# Side-chain swaps in a minibinder against a glycosyl hydrolase

The target is a glycosyl hydrolase from Actinomycetota, possibly a single domain of it.

Target sequence: MLAASPTSGTVLATTSAGLLMSQDEGTTWTSLAPPEVAVLAAWADEETIVTSSAAGRLATSSDAGQTWTLHPKSIGPAEALWAGRTSDGQLEIIASVNGRVISTTDAGRTTQTLVQ

Starting binder, the first reference: SEDEEEVEEEVEEVKRLIREVGRLLGIPEERVEYYFDLIDGAAASSSSPILVLARLQTIRQMLIIGVFVVKYGKYNPPYYFFFLDNILSFIIQ

All structures and effects here are computed predictions rather than measurements.

1. If we introduce L51I and Q61T, should we expect the binder to improve? No, expect a large decline. Binder L51 rests against target G9 and E25, while binder Q61 touches target M1 and A80 and hydrogen-bonds to the L81 backbone. Threonine may be too short for that bond, but no reliable pose emerges to show which swap matters.

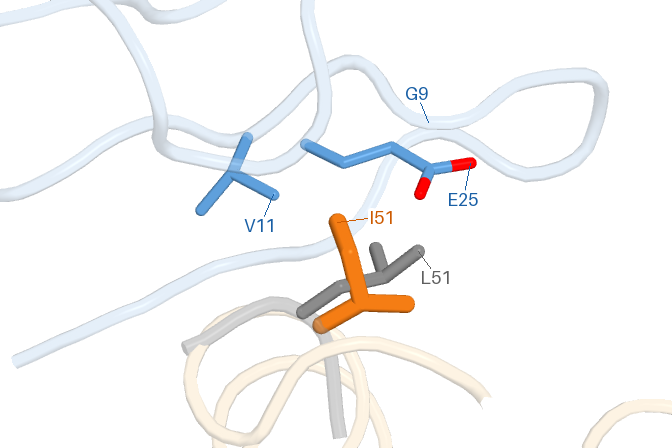
L51I near target G9, V11 and E25, with old side chains gray, new ones orange and target residues blue. Throughout, dashed lines are the polar contacts of just the one model drawn; some don't hold up in repeat predictions, and the text doesn't count them.

2. If the reference acquires Y72M and F90L, which way does binding move? Probably nowhere; the prediction stays flat. Methionine settles against target V115, which tyrosine only grazed, while leucine gives up most of phenylalanine's contact with target A4 and P6. The changes may cancel, or both may matter little.

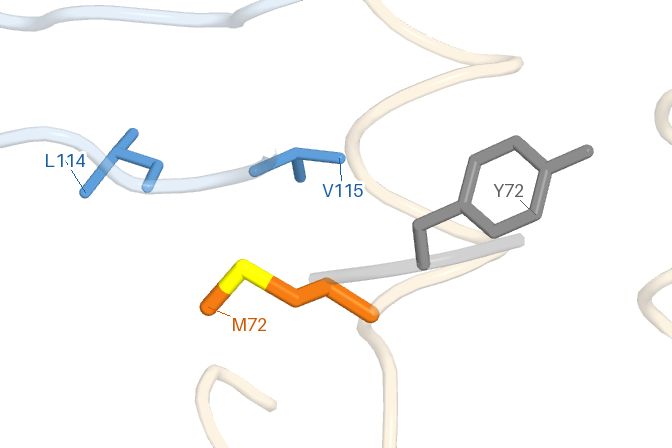
Y72M beside target L114 and V115.

3. Do L51D and Y79D increase binding, decrease it or leave it unchanged? They decrease predicted binding sharply, leaving no dependable pose. Aspartate at binder position 51 would bring a negative charge near target E25, and at 79 it replaces a ring lying against target I94. Either mismatch could be responsible.

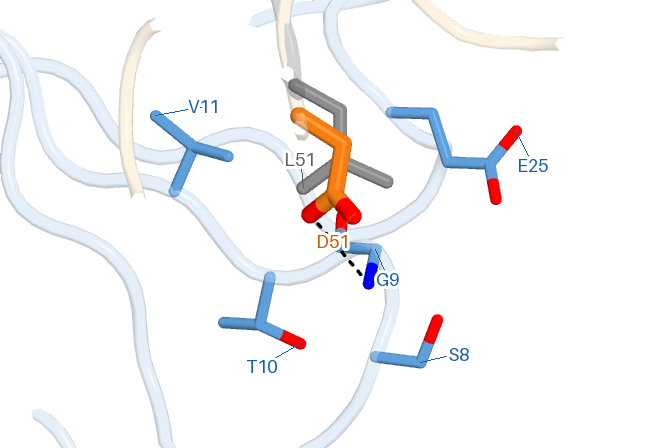
L51D near target G9, V11 and E25.

4. Should we expect T58L and I65G to help? No, expect a steep decline, with no convincing placement of the binder. Leucine cannot make threonine's hydrogen bond to the target A4 backbone. Glycine removes a side chain nestled among target A80, L81 and I94, and may also loosen the binder's third helix.

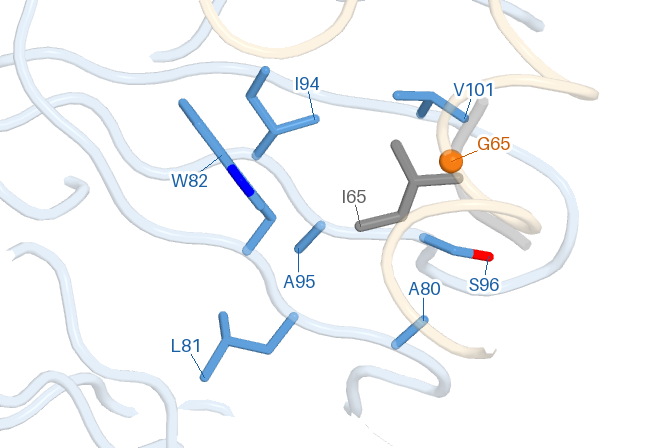
I65G laid onto the reference pose, near target A80, L81 and I94.

5. Where would T58Q, Q61P and K74V take binding? Far downward, most likely, and the pose becomes uncertain. Proline cannot supply glutamine's bond to the target L81 backbone and tends to disrupt helices, making it a plausible culprit. However, binder T58's bond to target A4 is also at stake, whereas binder K74 merely brushes target L114.

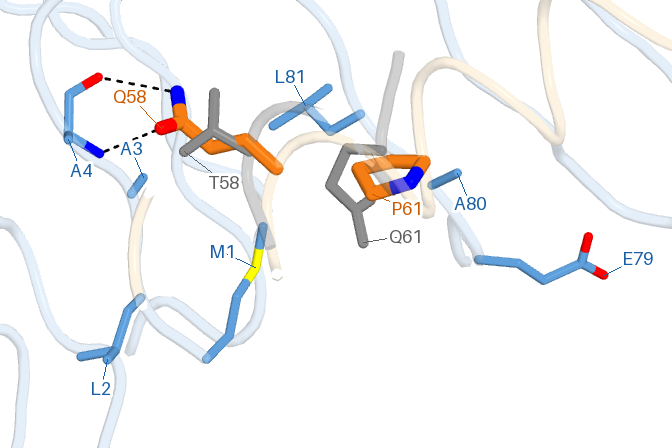
T58Q and Q61P near target A4, A80 and L81.

6. How should we classify the effect of T58L and F82Y? As a large predicted decrease, without a trustworthy pose. Binder position 58 again loses the hydroxyl that bonds to target A4, while the ring lying against target W82 gains one. Both designs carrying T58L fare badly, which casts suspicion on it without isolating it.

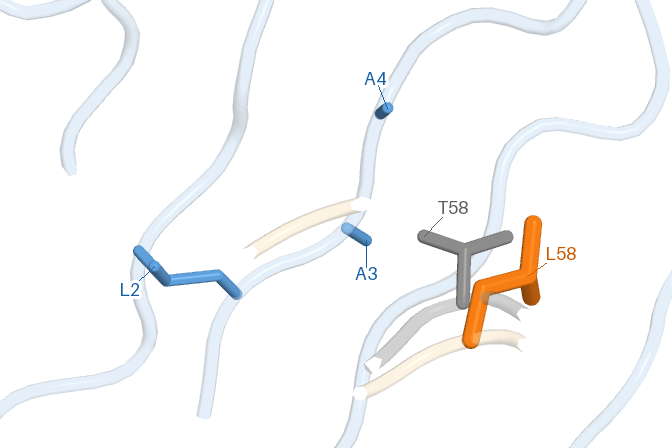
T58L beside target L2, A3 and A4.

7. Would F68K, Y72G and K74V improve the binder? Yes, a large improvement is expected, and this becomes the reference. Binder K68 keeps phenylalanine's contact with target V101 and also reaches S96, perhaps because a flexible chain with a polar tip suits this mixed surface. Binder G72 still only skims target V115, and binder V74 lightly touches L114 and V115. These modest changes neither fully explain the gain nor single out one swap.

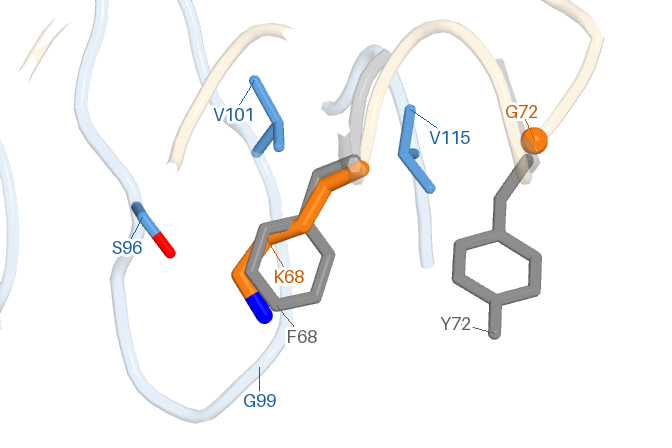
F68K and Y72G near target S96, V101 and V115.

8. With R55K and T58Q added, which way does binding go? Downward, the prediction says. Lysine scarcely meets target A4, where arginine lay snugly, although glutamine preserves the bond to that residue's backbone. New contacts elsewhere, with target A3, I94 and W82, apparently do not compensate.

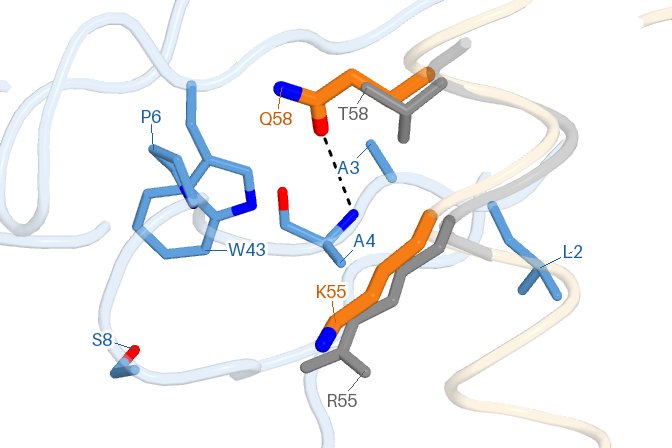
T58Q and R55K near target A4 and P6.

9. Is binding increased, decreased or unchanged by R55M and V74P? Decreased, by prediction. Methionine also loosens the contact with target A4, and proline loses valine's light touch on target L114 and V115. Binder Q57 gains packing against target L2, but binder I65 leaves target L81, suggesting a small shift in fit.

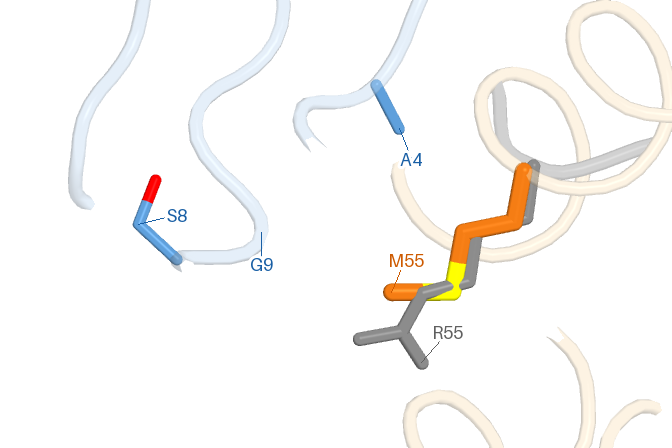
R55M near target A4, S8 and G9.

10. Can we expect an improvement from R55V, Q57Y and Y79E? No, expect a large decline. Valine hardly reaches target A4, and tyrosine leans on target L2 without glutamine's backbone bond. Binder position 79 has no steady contact before or after. The fourth helix seems to slide, with binder F83 and I87 taking over target P6 as binder F90 moves to target S8.

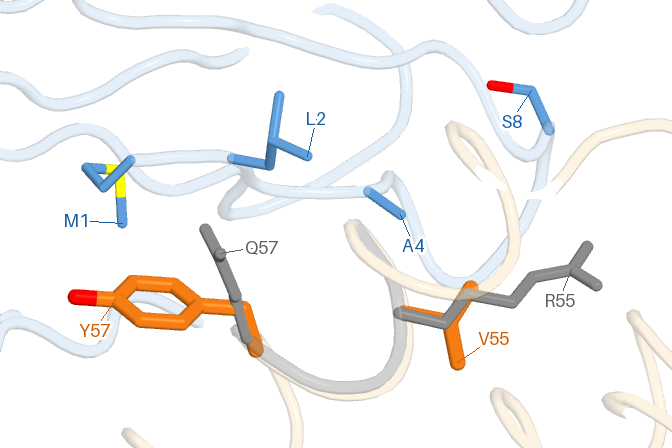
Q57Y and R55V near target L2 and A4.

11. Which direction would binding take with R55V, Q57F and G72I? Steeply downward, most likely, with no credible pose. Phenylalanine cannot hydrogen-bond to the target L2 backbone, and valine again shortens the side chain facing target A4. Isoleucine adds bulk near target V115, though methionine was tolerated there in design 2.

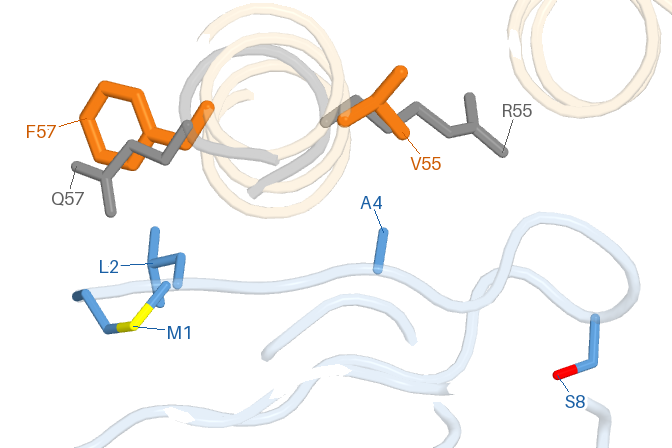
Q57F and R55V near target L2 and A4.

12. What effect do V69L and V74I have on binding? A predicted increase, making this the reference. The longer leucine keeps target V101 and adds L114, plausibly covering this nonpolar patch better. Isoleucine touches target L114 and V115 as lightly as valine did, and binder Q57 gains packing against target L2. The contacts point toward L69, but the swaps are not tested separately.

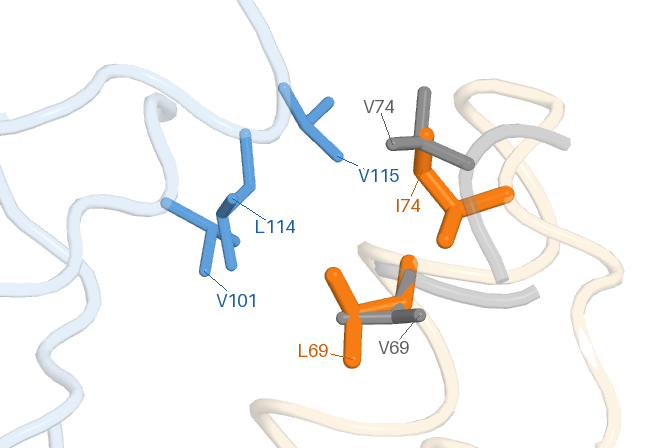
V69L and V74I beside target V101, L114 and V115.

13. If we introduce S48T, A54G and Q93N, should the binder improve? No, expect a decline. Threonine keeps serine's contact and backbone bond with target E25, and asparagine adds only a faint touch on target P6. Glycine removes the methyl group tucked among target L2, A4 and V11, the likeliest source of the loss.

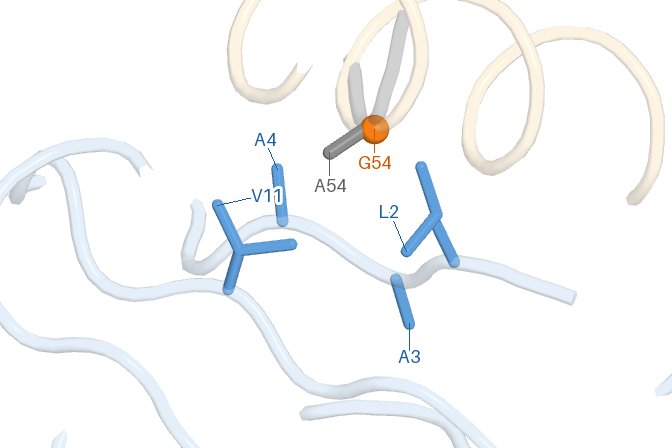
A54G among target L2, A3, A4 and V11.

14. If the reference takes on L53E and L69A, where does binding head? Far downward, most likely. Glutamate still lies against target L2, but puts a charge beside a nonpolar side chain. Alanine loses target L114 and only grazes V101 and V115, consistent with this position needing reach.

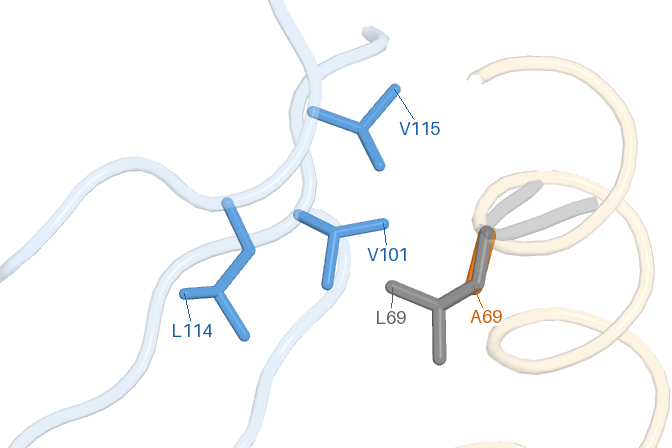
L69A near target V101, L114 and V115.

15. Would you class A54G, T58Q and Q93N as raising binding, lowering it or neither? As lowering it, in the prediction. Glycine trades alanine's packing for a backbone-to-backbone bond with target A4, while glutamine loses threonine's bond there and makes only glancing contacts. Binder N93 has no steady partner. Binder R55 gains contact with target A4 and binder Q61 bonds to the target A41 backbone, but these gains seem insufficient.

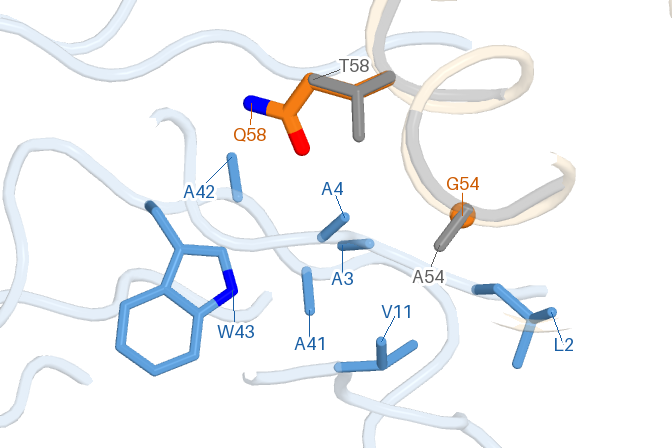
A54G and T58Q near target L2, A4, V11 and A41.

16. Should T58Q, Q61P and I74V make a better binder? No, expect a large decline. Glutamine rests on target A3 and proline on target A80, and the bonds to the target A4 and L81 backbones both vanish. Binder V74 keeps isoleucine's light contacts. Binder I50, I64 and I65 lose target W29, A80 and L81 respectively, suggesting a disturbance along the helix.

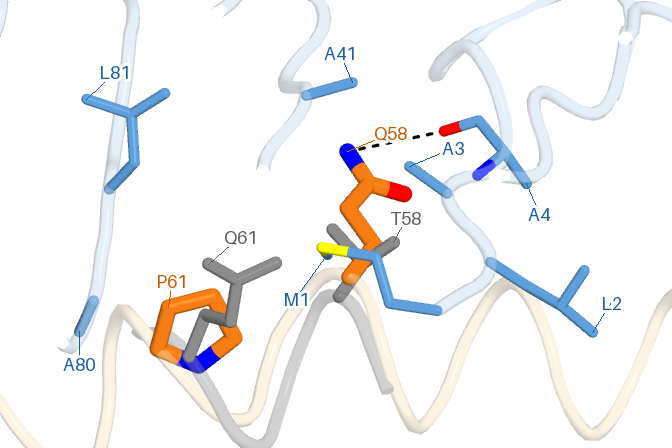
Q61P and T58Q near target A3, A4, A80 and L81.

The best design overall is design 12, which carries F68K, V69L, Y72G and K74I relative to the start. It is predicted to bind far better, with a confidently modelled interface.

Final binder: SEDEEEVEEEVEEVKRLIREVGRLLGIPEERVEYYFDLIDGAAASSSSPILVLARLQTIRQMLIIGVKLVKGGIYNPPYYFFFLDNILSFIIQ

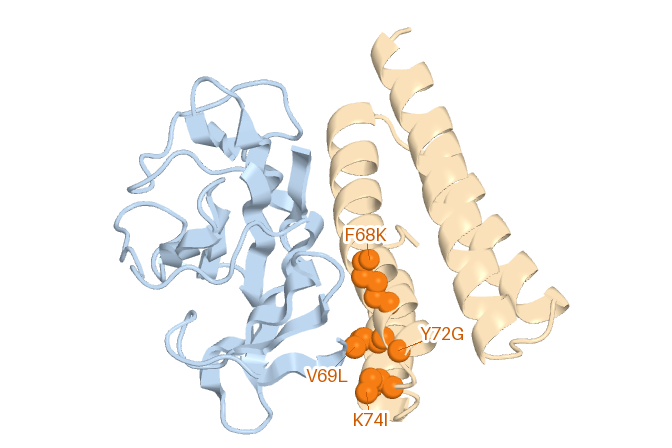
The final complex, with the target pale blue, the binder pale orange and changed side chains as orange spheres.

What does this target want from a binder? The predictions favor a third helix that pairs hydrogen bonds with close nonpolar packing. Binder Q57, T58 and Q61 bond to the target backbone at L2, A4 and L81, and binder S48 does so at target E25 from the preceding loop. Around them, binder I50, L51, L53, M62, I64 and I65 supply nonpolar side chains, and the small binder A54 fits among target L2, A4 and V11. From the fourth helix, binder F82 and F83 cover target W82, binder Y79 meets target L114, and binder F90 meets target P6.

Near target S96, V101 and L114, the favored binder combination is lysine at 68, leucine at 69, glycine at 72 and isoleucine at 74. Arginine remains preferred at 55. The predictions argue against replacing the three hydrogen-bonding helix residues, placing proline at 61, shrinking 54, 65 or 69, and putting acids at 51, 53 or 79. Because every design combines swaps, each single-position preference remains an inference.